Q: The target is an Abi family protein from Pseudoalteromonas.

Target sequence: MQFPKAPITFAKQVDLLEERGLVINDKEAAAFYLSHINYYRLGTYWWSFFEDHQNHTFKSGTTFEQVLNLYSFDRELRLLLLDAIERIEVSLRTQWAYHLAKKHGSHAHLNPTAFTSKFSHNDFVSNICAEIQRTSDTNIKKQNYKYNEKTPAIWIVAEVMSFGWLSRSYAKPLGSNLDFRL

Starting minibinder: DEEEIRKRVFYRYLYRYFGRDIFRNPRLYRRIIERMARHSHPQVRILGRQLLREFDEGRFPFRR

In silico complex, binder last:
């Protein structure tokens, strides 16, 4: 009913990996990494290096450094791509607000003729109003109060819009007109 | 092999974060792999340089 459980030390984890065929050139360093990364988290990465997935034996010559490099590669790649996504959003919100305001004025988002006929403009405006109500940013609420307007100006609205609505409100596909600095 | 594992991880994240739009935006794709090619992590850098060579040689699997 209960599993027999004895916590294994980081040094024992190193020994276990070596018994399975992992080459560990610096056991003290390996124990240090296991103490900060978690055995089971690293396990998702060393799985790719098994020769025998049933008995958990590693392909000949597999090193602990190779496992760590895959882990850190995954982490660094994820960070790079998340940064790229953030830069795309900021740039797109800026360009959207600028071009609409230049052509249709500070409240261009309220003008249905600024958008294609296939765009669900009524739902869009309703979502903007809901997002403004939900925001905790008092500067946005003060701006709306001060001018007794239905919404703030478009450059403030751009900051609270969901990315999905922003993407759908463009005349072109999102990815076809973007030039990003990474 | 290790190189294929890393390449598969990269494409999985591209799909996850950008969906299909990355495959219609070669300029964005190229800027991402350029940054990879200058990355401090050796394996990110190696893959970035490989993909950049392939892209500049017209061998990009994402052409639409």
């Amino acid at each position: 009913m209960q599993f027999p459980k004895a916590p294994i030390t980081f040094a024992k984890q190193v020994d276990l990996l070596e018994e399975r065929g992992l080459v560990i050139n610096d056991k003290e360093a390996a124990a240090f990494y296991l103490s900060h990364i978690n055995y089971y988290r690293l396990g998702t990465y060393w799985w790719s290096f098994f020769e025998d997935h049933q008995n958990h034996t590693f392909k000949s010559g597999t090193t602990f450094e190779q496992v760590l490099n895959l882990y850190s590669f995954d982490r660094e790649l994820r960070l790079l791509l998340l940064d790229a996504i953030e830069r795309i959003e900021v740039s797109l919100r800026t360009q959207w607000a600028y071009h609409l305001a230049k052509k249709h004025g500070s409240h261009a988002h309220l003008n249905p003729t600024a958008f294609t006929s296939k765009f669900s403009h009524n739902d869009f405006v309703s979502n903007i109003c809901a997002e403004i109500q939900r925001t905790s940013d008092t500067n946005i609420k003060k701006q709306n109060y001060k001018y007794n307007e239905k919404t703030p100006a478009i450059w403030i609205v751009a900051e609270v819009m969901s990315f999905g609505w922003l993407s759908r409100s463009y005349a072109k596909p999102l990815g076809s007109n973007l030039d990003f600095r990474l | 092999d290790e190189e294929e594992i890393r390449k598969r991880v990269f494409y999985r994240y591209l799909y996850r974060y950008f969906g299909r739009d990355i495959f219609r935006n070669p300029r964005l794709y190229r800027r991402i792999i350029e940054r990879m090619a200058r990355h401090s992590h050796p394996q990110v850098r190696i893959l970035g340089r490989q993909l950049l060579r392939e892209f500049d040689e017209g061998r990009f699997p994402f052409r639409r």

Structures and outcomes alike are a model's plausible guesses, computed rather than measured. What does the binder change R35Y do in round 1?

A: R35, in helix 2, touches target L80 and L182 and forms a salt bridge with D83, close to the like-charged R87. The modelled interaction gets weaker, so the start remains the parent, the best design so far. Tyrosine keeps both leucine contacts but loses the bridge, which probably outweighs a new one between binder R12 and target D74.

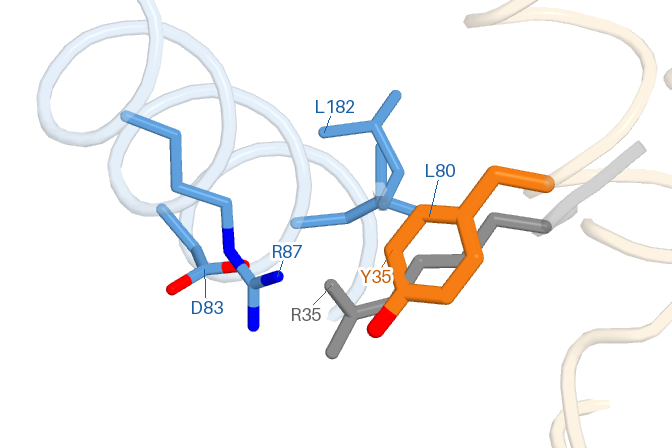
R35Y, with the old side chain gray, the new one orange, and target L80, D83, R87 and L182 blue. Here and below, any dashes link polar atoms that lie close in one sampled model; the description keeps to bonds found in a majority of the models.

Q: What about I5A with Y17V in round 2?

A: Both sit in helix 1, I5 against target S48 and L70, and Y17 against L81, L82 and I85. The pair is predicted to be very damaging and is dropped. The binder can no longer be placed reliably, perhaps because two hydrophobic contacts shrink at once.

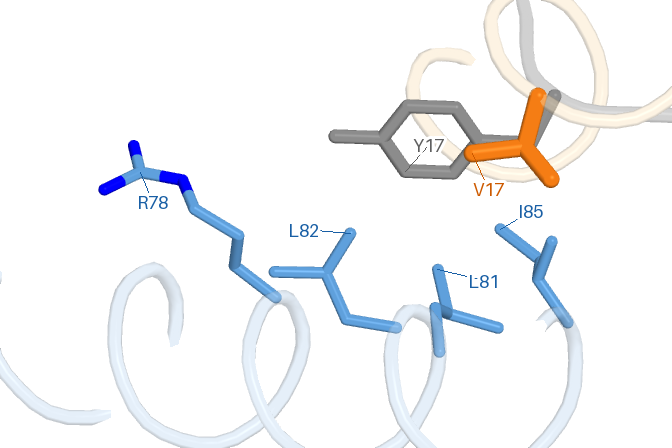
Y17V beside target R78, L81, L82 and I85.

Q: Round 3 combines Y17V with H41W. What happens?

A: Y17 covers that same patch, while loop residue H41 hydrogen-bonds to target S72 and touches F73 and E76. The modelled interface deteriorates sharply, and the parent stays. Again there is no dependable placement. Y17V is common to both rounds and therefore suspect, but neither isolates it.

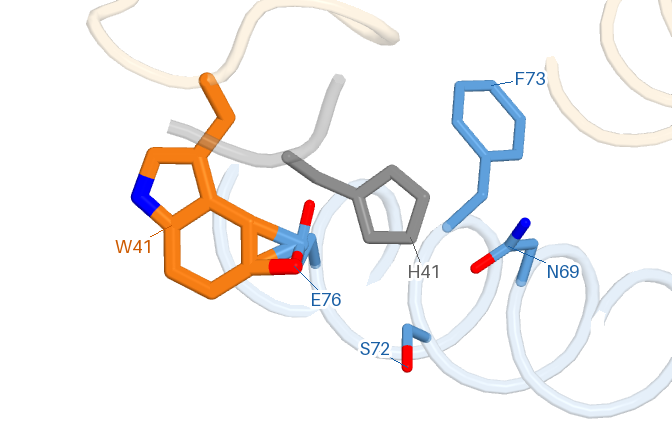
H41W beside target N69, S72, F73 and E76.

Q: And R6Y with H41F in round 4?

A: R6, in helix 1, touches target F73, which H41 also meets along with S72 and E76. The modelled interaction gets stronger, making this the parent. Y6 reaches target N69, L70 and F73, while F41 keeps the histidine's neighbours without its hydrogen bond. Binder I5 adds target F49, and binder Q43 adds N69. Surrounding F73 with less polar rings plausibly helps, though the credit belongs to the pair.

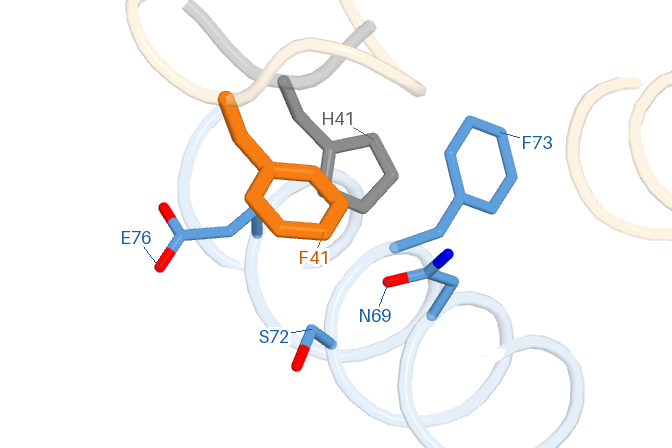
H41F with target N69, S72, F73 and E76.

Q: How do E2D and Y17W fare in round 5?

A: E2, in helix 1, rests against target Q66 and hydrogen-bonds to it, and Y17 meets L81, L82 and I85. Together the changes are predicted to weaken binding and are discarded. D2 keeps only the hydrogen bond, while W17 adds target R78. The shorter acid may fit less snugly, or the larger ring may sit awkwardly.

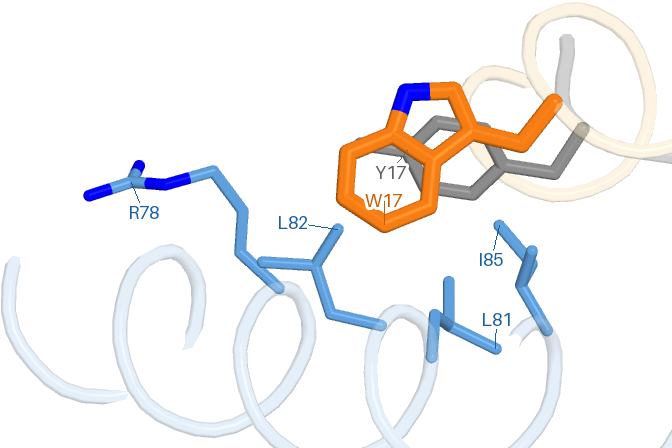
Y17W with target R78, L81, L82 and I85.

Q: Round 6 is L14Y. What follows?

A: L14, in helix 1, only grazes target L81. The change is predicted to be helpful and joins the parent. Tyrosine also just brushes L81, so its own contacts do not explain the gain. The effect may be indirect: binder Y13 gains a hydrogen bond to target R78, and binder F18 and R20 reach target L81 and F163 respectively, although binder Y17 leaves I85.

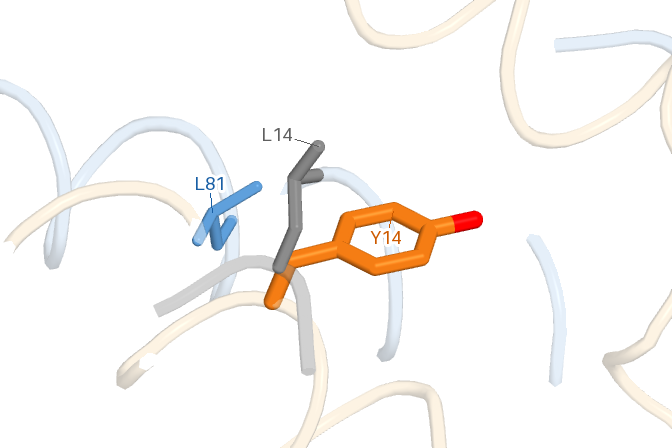
L14Y near target L81.

Q: What does H39W do in round 7?

A: H39, in a loop, lies against target E76 and L80. Tryptophan is predicted to be harmful and is not kept. It trades L80 for target F73, and distant contacts shift too: binder R20 loses a hydrogen bond to target S167, while binder F23 and N25 leave target F180. The bulky ring may nudge the whole binder.

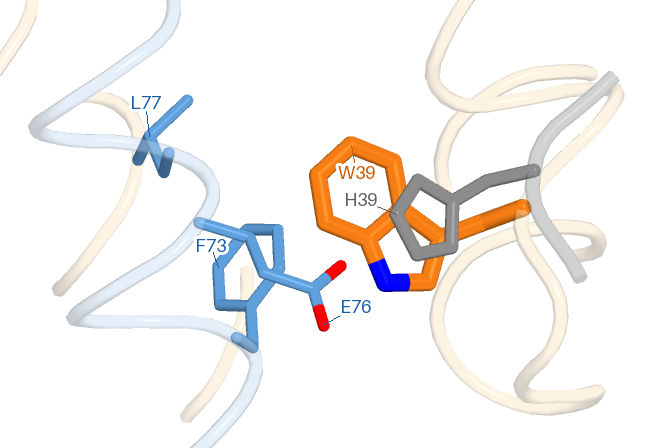
H39W with target F73, E76 and L77, the old binder laid onto the new pose.

Q: And R20Q in round 8?

A: Loop residue R20 touches target F163 and hydrogen-bonds to S167. The change is predicted to be tolerated, with no clear gain, so the parent stands. Glutamine keeps the hydrogen bond, and binder I22 takes up contact with F163. A positive charge seems unnecessary here.

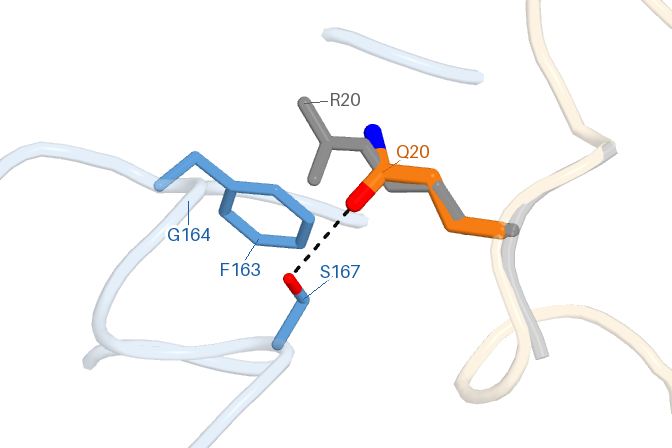
R20Q beside target F163, G164 and S167.

Q: Round 9 pairs Y14F with F18W. How does that go?

A: Y14 skims target L81, and loop residue F18 nestles among L81, I85 and I88. The modelled interface deteriorates, so neither is carried forward. F14 has no lasting target contact, W18 keeps only I85, and binder contacts with target S167 and F180 are lost. Tryptophan may be too large for this patch, but losing the Y14 hydroxyl could also matter.

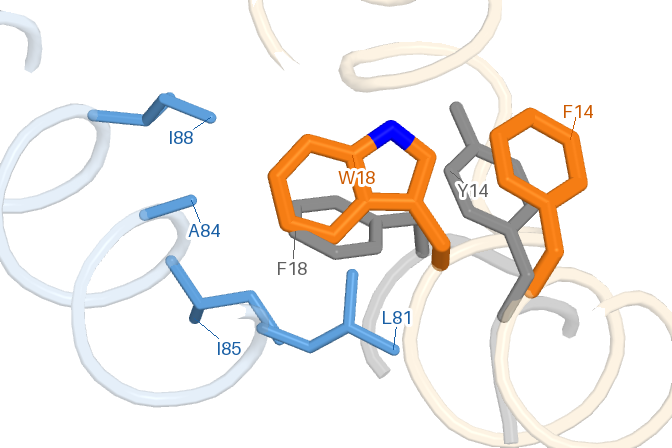
F18W and Y14F with target L81, A84, I85 and I88.

Q: What about I5F and Y6I in round 10?

A: I5 contacts target S48, F49 and L70, and Y6 contacts N69, L70 and F73. The modelled interaction gets much weaker, leaving the parent in place. F5 retains only L70 and I6 only F73, while binder E2 and R20 lose their hydrogen bonds. Both replacements are hydrophobic, which suggests that shape matters at this end of helix 1.

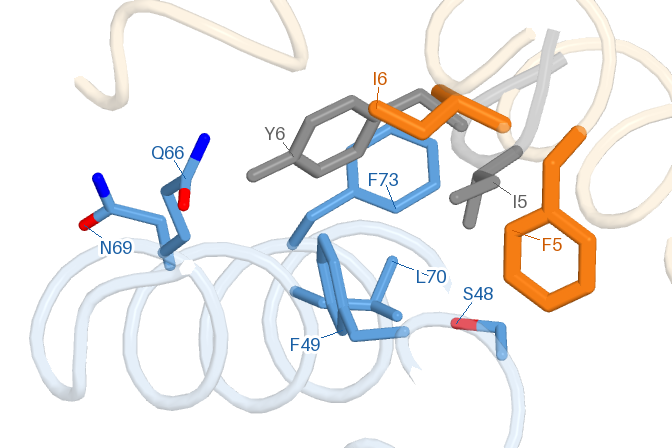
I5F and Y6I with target S48, F49, Q66, N69, L70 and F73.

Q: And Y6I alone, in round 11?

A: It replaces the ring spanning target N69, L70 and F73. This is predicted to weaken binding greatly and is rejected. No trustworthy bound arrangement emerges. Y6I thus does harm without I5F, possibly because a short, branched side chain cannot reach across this surface.

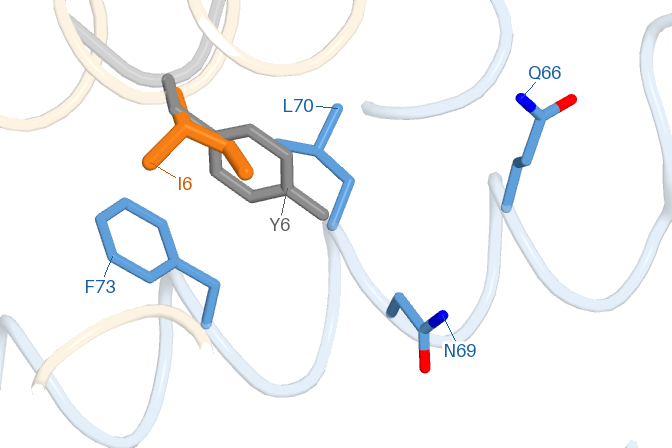
Y6I beside target Q66, N69, L70 and F73.

Q: What comes of R12H in round 12?

A: R12, in helix 1, has no consistent contact with the target. The change is predicted to be harmless but no real advance, so the parent keeps arginine. Histidine makes no steady contact either, which probably explains the indifference. Elsewhere, binder I22 gains target F163, and binder Y13 loses its hydrogen bond to R78.

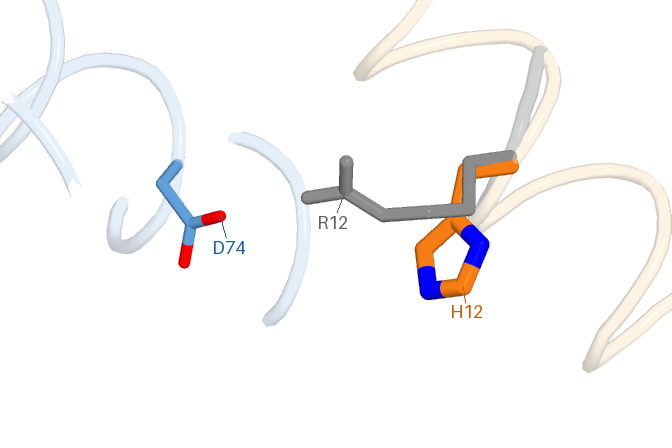
R12H near target D74.

Q: Round 13 brings R20Y and R31V. What is the result?

A: R20 meets target F163 and S167, while R31, in helix 2, lies against the like-charged target R181. The modelled interface improves, and this becomes the parent. Y20 lies across target F163, G164 and S167, and V31 touches L182. Binder D21 gains a backbone hydrogen bond to S167, and binder I22 reaches F163. Better loop packing and relief of charge repulsion are both plausible, but cannot be separated.

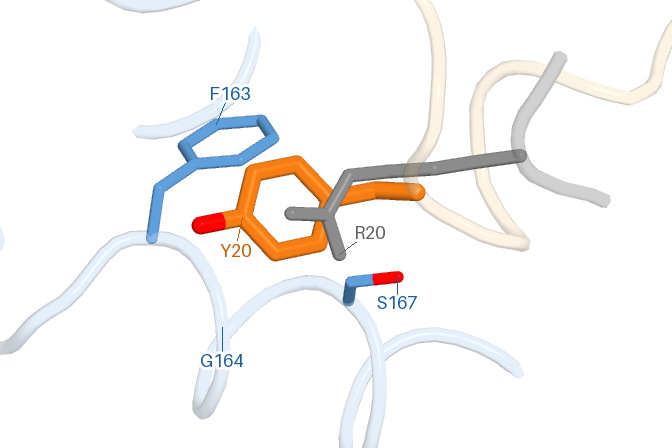
R20Y with target F163, G164 and S167.

Q: How about F18Y with R27M in round 14?

A: F18 touches target L81 and I85, and R27, in helix 2, hydrogen-bonds to the backbone of target L178. The pair is predicted to be damaging and is set aside. M27 swaps that bond for contact with target F180. Y18 makes no steady contact, and binder Y17 shifts from target R78, L81 and L82 to I85. The hydrophobic patch may resist a hydroxyl, though the lost bond could contribute.

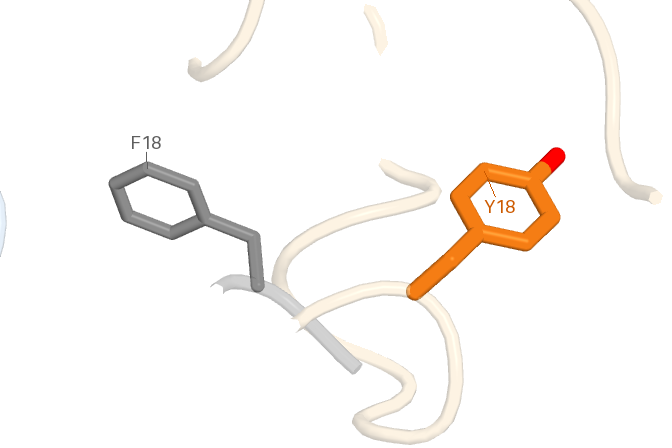
F18Y, the old binder laid onto the new pose, with no target residue close enough to draw.

Q: What do Y6F and L28I do in round 15?

A: Y6 now rests on target L70 and F73, and L28, in helix 2, on I88 and F180. The modelled interaction gets weaker, and the parent is retained. F6 keeps both contacts and adds target N69, whereas I28 loses F180. Hydrogen bonds from binder E2 and D21 also disappear. Altered branching at 28 may be responsible, but the missing hydroxyl at 6 cannot be excluded.

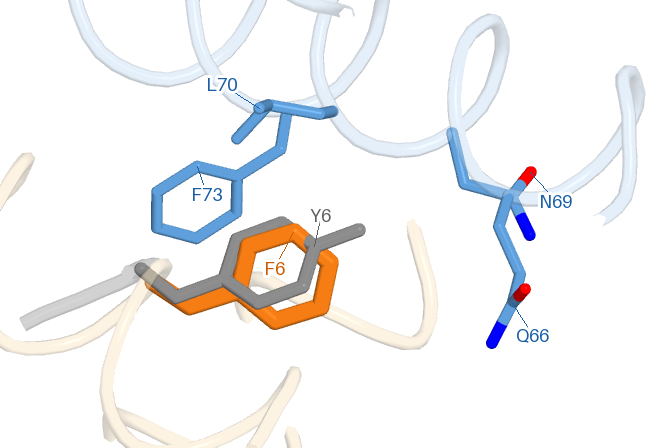
Y6F beside target Q66, N69, L70 and F73.

Q: And Y17D with R35K in round 16?

A: Y17 lies against target R78, L81 and L82, while R35 bridges to D83 and touches L182. These changes are predicted to be harmful and are not adopted. D17 has no steady target contact, and K35 touches only target L80. Aspartate probably suits the leucines poorly, and lysine, despite its charge, does not reproduce the salt bridge. Either loss could account for the outcome.

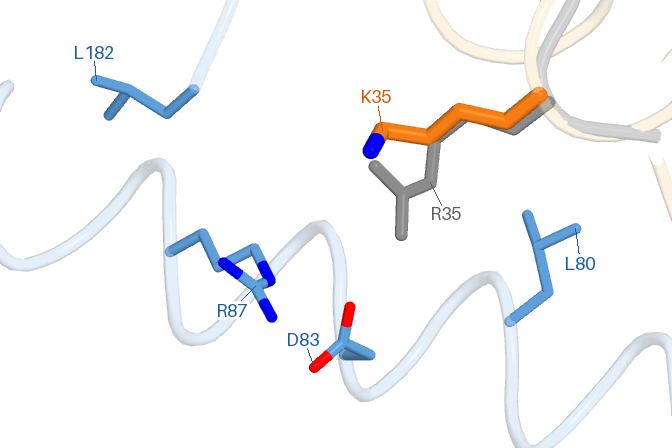
R35K with target L80, D83, R87 and L182.

Q: Which design comes out best overall?

A: The one from round 13, carrying R6Y, L14Y, R20Y, R31V and H41F. Its modelled interaction is far stronger than the starting design's, and its interface is predicted with confidence.

Final sequence: DEEEIYKRVFYRYYYRYFGYDIFRNPRLYRVIIERMARHSFPQVRILGRQLLREFDEGRFPFRR

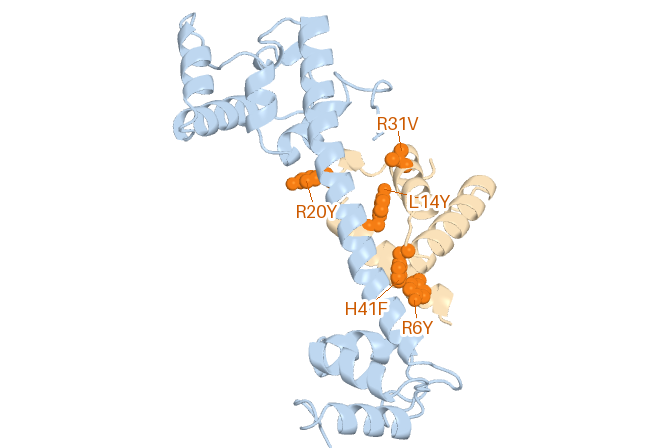
The final complex, with the target pale blue, the binder pale orange, and side chains that differ from the start as orange spheres.

Q: What does this target want from a binder?

A: The predictions favor hydrophobic and aromatic side chains along the target's helical stretch from L70 to I88. Binder I5 and Y6 cover target L70, and binder Y6, V9, F41, V44 and L47 surround target F73. Binder F10, Y13 and M36 meet target L77, while binder Y17, F18 and L28 continue the cover over target L81, L82, I85 and I88. The binder's Y20, I22 and F23 extend the interface to target F163, and tyrosine is favored at binder position 14 despite little direct contact.

Polar contacts in the favored design link binder E2, Y13, R27 and R35 to target Q66, D74, the L178 backbone and D83 respectively. It also has a neutral valine at 31, where arginine faces a like charge.

The predictions argue most directly against isoleucine at binder position 6, tyrosine at 35 and tryptophan at 39. Less certainly, since the evidence comes from paired changes, they discourage resizing I5, replacing Y17, or making F18 larger or more polar.